Side-chain swaps in a minibinder against an aminoglycoside acetyltransferase

The target was aminoglycoside N(3)-acetyltransferase from Chloroflexota.

Target sequence: MTVALKDIRQAIALLELSGMPVCIHSSLRSFGLVERGAETIVEGFLAEGCTVLVPTFSDAAFAIAPPDLPQMRPARNGIHYERLTERFYMGGNQTYTTDSREINLTMGLIPQYIVEHPQRIRGNHPLNSFAALGPLARTLIEGQDALDVYAPLHTLTLMHGSVVLMGVGLERMTFLHYAEQVAGRELFRRWAHGPDHRPMLVTVGSCSEGFGRLAPILSPSRQKLMVGQSSWQVFAAGEALQAASQAIQEQPDITHCADPECIRCNDAIKGGPLLVV

Starting binder sequence: MKTPEEKYREAKQIVKDYLHDNGISIYHDSDGAPQIAEAIKEQGEFLASQQGSEEEQELILEATEELLENYKDFVEFTDRGGDRDEFRPRRRR

Modelled complex:
Amino acid sequence: MTVALKDIRQAIALLELSGMPVCIHSSLRSFGLVERGAETIVEGFLAEGCTVLVPTFSDAAFAIAPPDLPQMRPARNGIHYERLTERFYMGGNQTYTTDSREINLTMGLIPQYIVEHPQRIRGNHPLNSFAALGPLARTLIEGQDALDVYAPLHTLTLMHGSVVLMGVGLERMTFLHYAEQVAGRELFRRWAHGPDHRPMLVTVGSCSEGFGRLAPILSPSRQKLMVGQSSWQVFAAGEALQAASQAIQEQPDITHCADPECIRCNDAIKGGPLLVV
Amino acid sequence: MKTPEEKYREAKQIVKDYLHDNGISIYHDSDGAPQIAEAIKEQGEFLASQQGSEEEQELILEATEELLENYKDFVEFTDRGGDRDEFRPRRRR
């Protein structure tokens, strides 16, 4: 009933993930009871020689309003930019560094544990950083910067890593935003304070609420395993990238969420945020 | 001239965008669900307080309540093992 370290290590071995870099998206609640909580999950991967990579998004703390500079606007659905004003952002004068500990509430308890871990490496992206623990942590993280948000996922793919969903669906699978980029979609733009306390442009993904529609595309190659009450889905990064990016190219609307008026989805399926010239 | 339904739909999109831009993505994960639900309410109320008219304020508050109720339903649905691709949020309007 209670998930222990040995159960995590056994799952990793059964899934043939030992020694691999893995990107994790998780619900700790999905397991039921876990001895020592997030620690047990993370230490299980580390004990098997894995490197753990997680998104550690922090836009709640660091996002700022677009500055009074020429703006790129979605040509058809510009309402998003026109409605974003200073009063819409709860962040303030904070400046992100790779030592920062702020993380969005919605990232979950496992990413929170990792951000607080003294050995973690955190990426240099103020709003959509990743963090990693393990032998390949620095290698996975080092290429991330404000304009290359998914560099860790590119490196994960080159290193033949995997993505593990633990009791969550494809809408949490940030890797699919990287697949959108590989499929030719432009990244979206946000702003944060740079090191000089001036506005700095960063790139981010679009809406992920429709990613569940990729399930038929991704299910033929995925592995599944129950760990406690948690349903794990495991995708080899290279196979997931090829299948998802091809599907997005062939059927652009496959990623659209259930809201036909979603500005981010409508822009994304047309190639990304459109410039206003 | 916008219909009442169009005004409400826009208010709901404003709340969703605000939550997203401040780090809350509804229908993702249930870890810390009570804290996330509290944050949705607090941020929606703050956003409403920033509107220039009573009508806009009321629309934002109503939209916030709908999104909060749907978030709570989503958490319950997924806690029962529901397929999140099959979750259908309720609409007040």
């Amino acid at each position: 009933m209670t998930v222990a370290l040995k159960d995590i290590r056994q799952a990793i071995a059964l899934l043939e993930l030992s020694g691999m870099p893995v990107c994790i998206h998780s619900s700790l609640r999905s397991f039921g009871l876990v001895e020592r909580g997030a620690e047990t999950i993370v230490e299980g991967f580390l004990a098997e020689g894995c490197t753990v990579l997680v998104p550690t998004f922090s836009d709640a703390a660091f996002a700022i309003a677009p500055p009074d500079l020429p703006q790129m606007r979605p040509a058809r659905n510009g309402i998003h930019y026109e409605r974003l004003t200073e009063r819409f952002y709860m962040g303030g004068n904070q400046t992100y560094t790779t030592d920062s500990r702020e993380i969005n509430l919605t990232m979950g308890l496992i990413p929170q544990y990792i951000v607080e871990h003294p050995q973690r490496i955190r990426g240099n992206h103020p709003l959509n950083s990743f963090a990693a623990l393990g032998p390949l942590a620095r290698t996975l993280i080092e290429g991330q910067d404000a304009l290359d948000v998914y560099a860790p996922l590119h490196t994960l793919t080159l290193m033949h890593g995997s993505v593990v969903l633990m009791g969550v669906g494809l809408e949490r699978m940030t890797f699919l935003h990287y697949a959108e980029q590989v499929a030719g979609r432009e990244l979206f733009r946000r702003w944060a304070h740079g090191p000089d306390h001036r506005p700095m442009l960063v790139t981010v993904g679009s809406c992920s609420e429709g990613f569940g529609r990729l399930a038929p595309i991704l299910s033929p190659s995925r592995q599944k395993l129950m760990v406690g009450q948690s349903s794990w889905q495991v995708f080899a990064a290279g196979e997931a990238l090829q299948a998802a990016s091809q599907a997005i190219q062939e059927q652009p609307d496959i990623t659209h969420c259930a809201d036909p008026e979603c500005i981010r989805c409508n822009d994304a399926i047309k190639g990304g945020p459109l410039l206003v010239v | 001239m916008k219909t009442p339904e169009e005004k409400y739909r826009e208010a709901k999109q404003i709340v969703k965008d605000y939550l997203h831009d401040n780090g809350i993505s509804i229908y993702h994960d249930s870890d810390g669900a009570p804290q996330i639900a509290e944050a949705i309410k607090e941020q929606g109320e703050f956003l409403a307080s920033q509107q220039g008219s009573e009508e806009e304020q009321e629309l934002i508050l109503e939209a916030t309540e709908e999104l909060l109720e749907n978030y709570k339903d989503f958490v319950e649905f997924t806690d029962r093992g529901g397929d999140r691709d099959e979750f259908r949020p309720r609409r007040r309007r």

All structures here, and all gains, losses and ties in binding, were computed rather than measured.

Swapping in D21L and G32N together raised the binder's predicted affinity greatly. In the first helix, L21 gave up aspartate's salt bridge to target R190 and lay against the target's aromatic F88 and Y89. In the following loop, where glycine had made no steady contact, N32 hydrogen-bonded to the backbone of target L105. Either swap could account for the gain, and this variant became the parent sequence, the basis for further swaps.

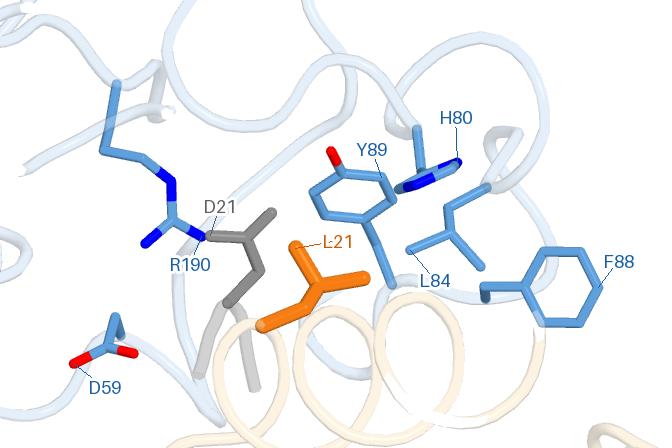
D21L near target F88, Y89 and R190, with the old side chain gray, the new one orange and target residues blue. These views use one predicted model apiece and draw its polar contacts as dashes; the text goes by what most predictions agree on, which may be fewer bonds.

Computed for N22F with D31I: far weaker binding. Binder N22 had touched target M90, while D31 had hydrogen-bonded to target S27 and the backbone of L28, R29 and L109. Isoleucine's side chain cannot form such bonds, a plausible cause, but the variant could not be placed reliably and its contacts were unknown.

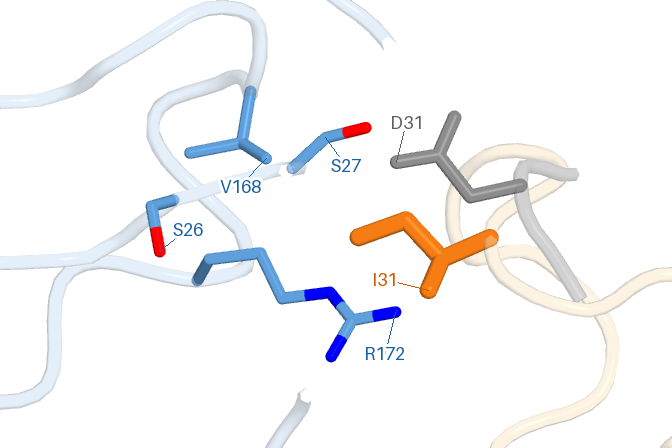
D31I, with the old binder laid onto the new pose, near target S26, S27, V168 and R172.

The variant carrying D31Y and R84H lost much of its predicted affinity. Y31 touched target L109 but kept none of aspartate's hydrogen bonds. H84 exchanged arginine's salt bridge to target E171 for contact with V168 and a hydrogen bond to the G167 backbone. Both swaps may have contributed.

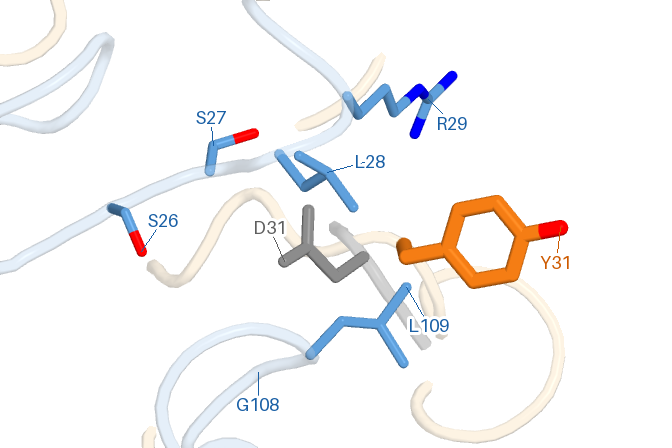
D31Y among target S27, L28, R29 and L109.

On its own, D31W lowered modelled affinity sharply. Tryptophan retained only the contact with target L109, and binder L21, I24 and H28 also lost contacts. Backbone amides can cradle a small carboxylate, so this site probably had neither the room nor the chemistry for a large ring.

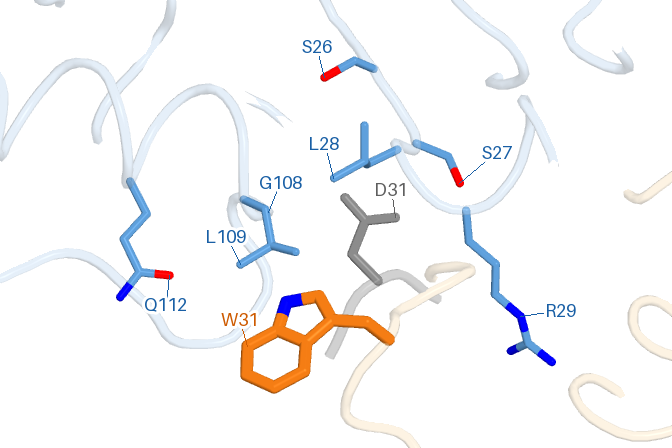
D31W among target S27, L28, R29, L109 and Q112.

For Q51G, computed binding was essentially unaltered. Glycine removed a hydrogen bond from this binder loop position to target R83, which suggested that the bond contributed little. The parent sequence was kept.

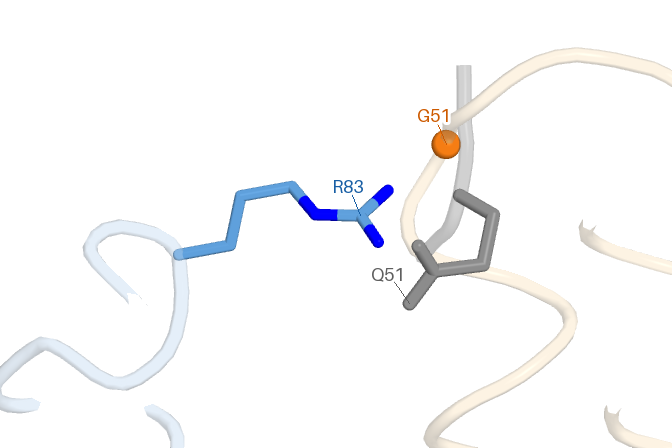
Q51G beside target R83.

The L21D and D85G variant roughly kept its predicted affinity and was not carried forward. D21 left target F88 and Y89 and regained the salt bridge to R190, while G85 removed a negative charge near target E171. The tie hinted that binder N32 mattered more than L21 in the earlier gain, although relief of repulsion could have masked a cost of losing leucine.

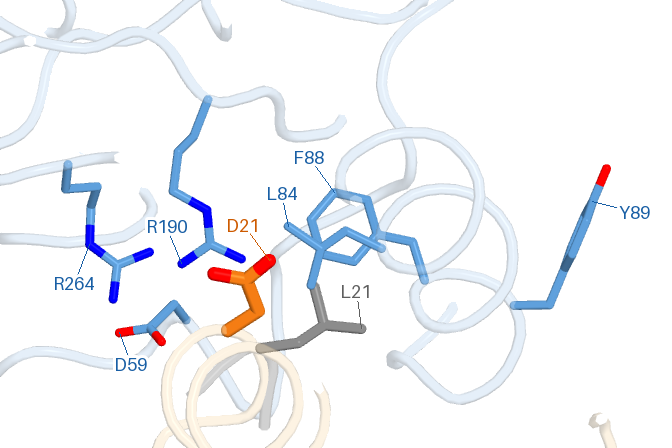
L21D near target F88, Y89 and R190.

The D29T swap raised predicted affinity and joined the parent sequence. Both side chains rested against target T106. Elsewhere in the loop, binder N32 gained a hydrogen bond to target Q112, and binder H28 lost a backbone bond to target R172. A small, neutral, branched residue may have settled the loop better, but its direct contacts did not explain the gain.

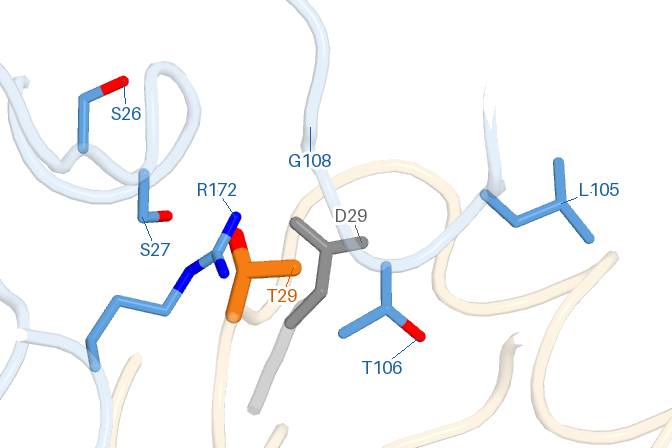
D29T near target S26, S27, T106 and R172.

Computed for S25Q: about the same binding. Serine and glutamine alike only grazed target T106, so the longer side chain apparently added little, despite new hydrogen bonds elsewhere in the loop. The swap was not retained.

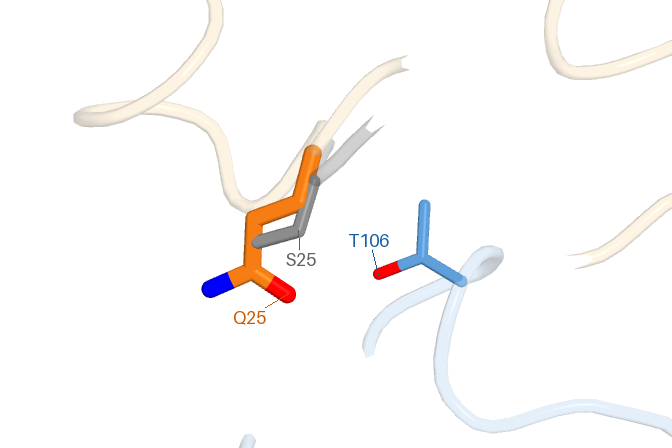
S25Q beside target T106.

The K12R and R84P variant gained predicted affinity and became the parent sequence. R12 formed a salt bridge with target D259, where lysine had found no steady partner. P84 kept contact with target V168 but lost the salt bridge to E171, and binder D85 no longer sat close to that like charge. Better charge pairing or a stiffer loop could have helped, but neither swap was tested alone.

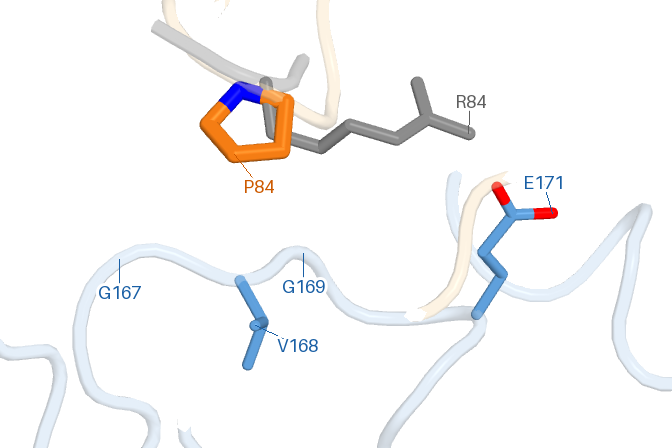
R84P near target V168, G169 and E171.

Together, D31L and D79Q lowered modelled affinity. Leucine, though close to aspartate in size, touched target R29 and L109 without hydrogen bonding. In the third helix, Q79 reduced a salt bridge with target R29 to a glancing contact. Each swap removed a negative charge near that arginine, so the cost may have been shared.

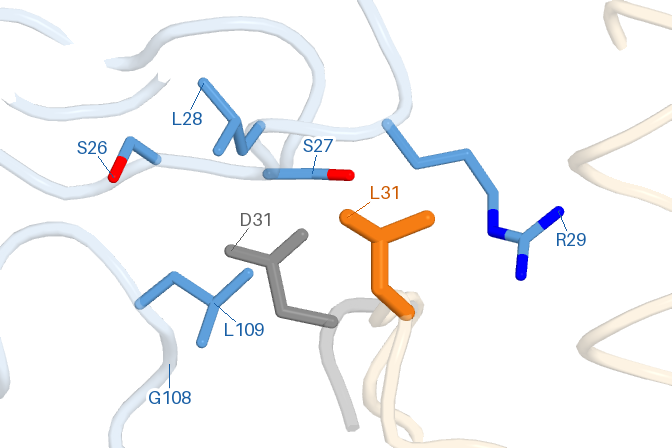
D31L among target S27, L28, R29 and L109.

For D31E, computed binding was weaker. Glutamate preserved the charge and the bonds to the backbone of target L28, R29 and L109, but lost the hydrogen bond to S27. Binder T29 also lost its bond to the target S26 backbone. An extra methylene seemed enough to disturb the fit, implying that length mattered as well as charge.

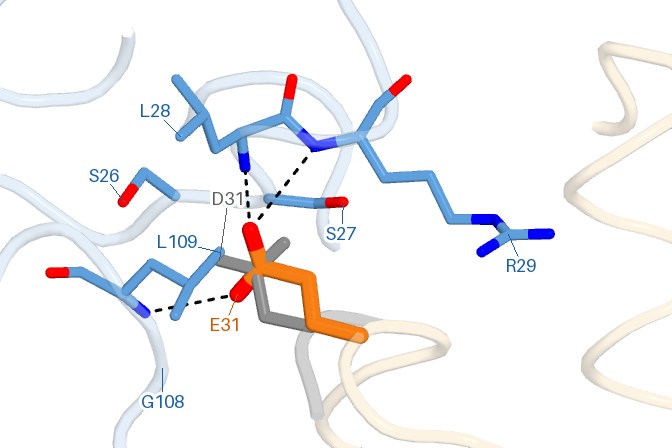
D31E among target S26, S27, L28, R29 and L109.

The Y27R and H28A variant held about the same predicted affinity and was set aside. Alanine lost histidine's hydrogen bonds to target S208 and the E171 backbone, touching T106 instead. R27 formed a salt bridge with target E171, which tyrosine had only brushed. The new bridge may have offset the loss.

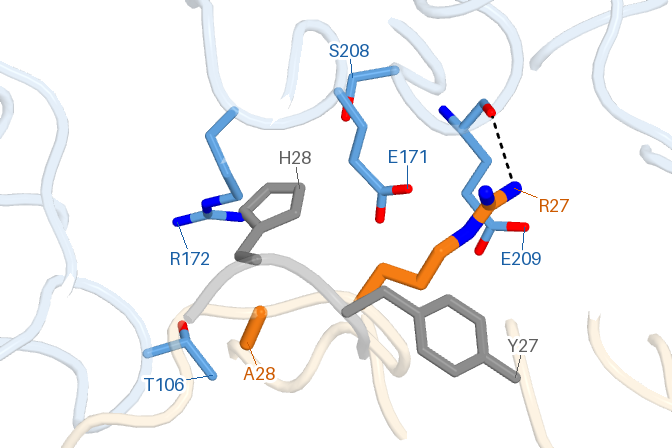
Y27R and H28A near target T106, E171, R172, S208 and E209.

The Q50D swap left predicted affinity essentially unchanged, and the parent sequence stood. This second-helix position stayed against target F88, while its hydrogen bond to target R87 became a salt bridge. Any benefit may have been cancelled as binder N22 lost its bonds to the target backbone.

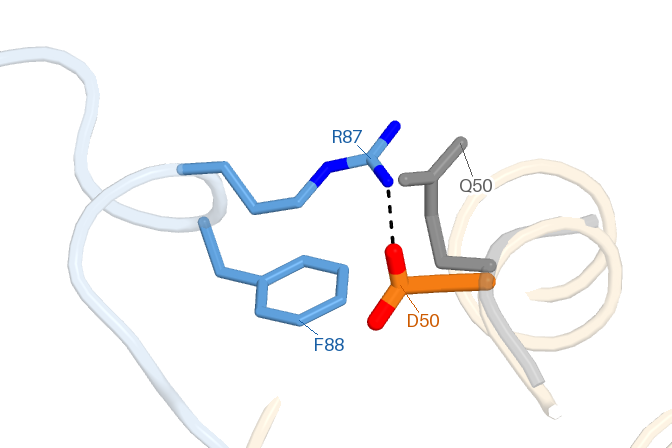
Q50D beside target R87 and F88.

Computed for N22S with H28A: weaker binding. The shorter serine lost asparagine's hydrogen bonds to the backbone of target F88 and M90. A28 touched target R172 but again lacked histidine's hydrogen bonds, now with no binder R27 to compensate. Salt bridges from the first helix to target D259 and R264 also disappeared, and the cost could not be assigned to one swap.

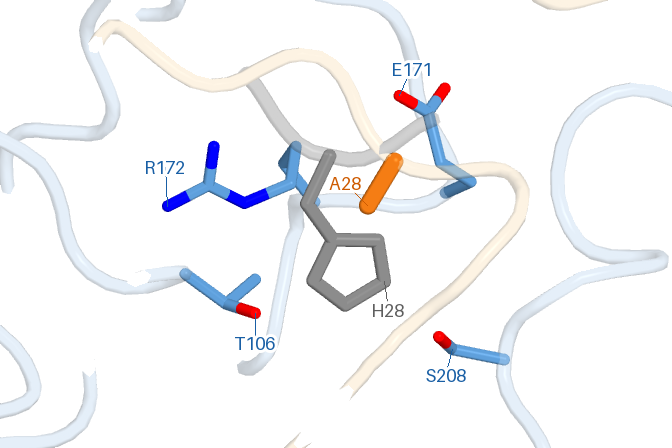
H28A near target E171, R172 and S208.

The I24V variant roughly kept its modelled affinity and was not adopted. Valine scarcely reached target T106, which isoleucine had leaned against, so close packing there appeared dispensable. Binder N22 again lost its bonds to the target backbone, suggesting that these alone were not decisive.

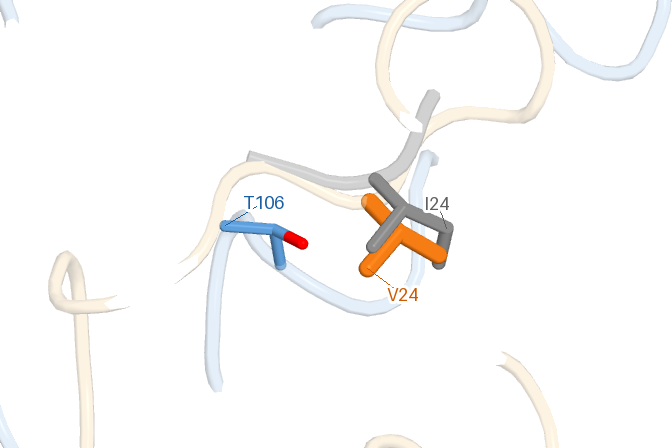
I24V beside target T106.

Pairing G23S with T29R lowered predicted affinity. S23 kept glycine's backbone hydrogen bond to target T106 and added contacts with A60 and N104. The new binder arginine hydrogen-bonded to the target G167 backbone but lay close to the target's own R29. Repulsion between these positive charges, or crowding from either swap, may have outweighed the added contacts.

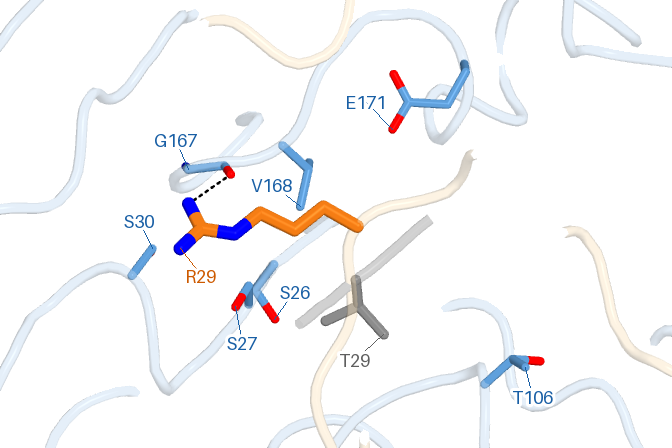
T29R near target S27, S30, T106, G167 and E171.

The best design overall carried K12R, D21L, D29T, G32N and R84P. It was predicted to bind far better than the start, with a confidently modelled interface.

Final binder sequence: MKTPEEKYREARQIVKDYLHLNGISIYHTSDNAPQIAEAIKEQGEFLASQQGSEEEQELILEATEELLENYKDFVEFTDRGGDPDEFRPRRRR

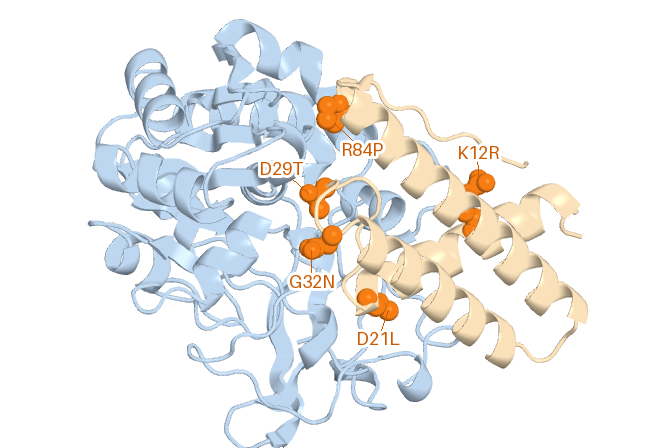
The whole final complex, with the target pale blue, the binder pale orange and side chains that differ from the start as orange spheres.

The predictions most clearly favored aspartate at binder position 31, bonded to target S27 and the backbone of L28, R29 and L109. Every variant with an aromatic, aliphatic or longer acidic residue there fared worse. In the same binder loop they favored small, neutral threonine at 29 and, on evidence from a paired swap, asparagine at 32 facing target L105 and Q112.

Also as members of pairs, the favored binder residues included leucine at 21 against target L84 and Y89, arginine at 12 beside target D259, and proline at 84 against target V168. Binder positions 24, 25, 50 and 51 tolerated the swaps tried. Besides replacing D31, the predictions argued against shortening binder N22 and H28 together, and against combining serine at 23 with a long, positive side chain at 29.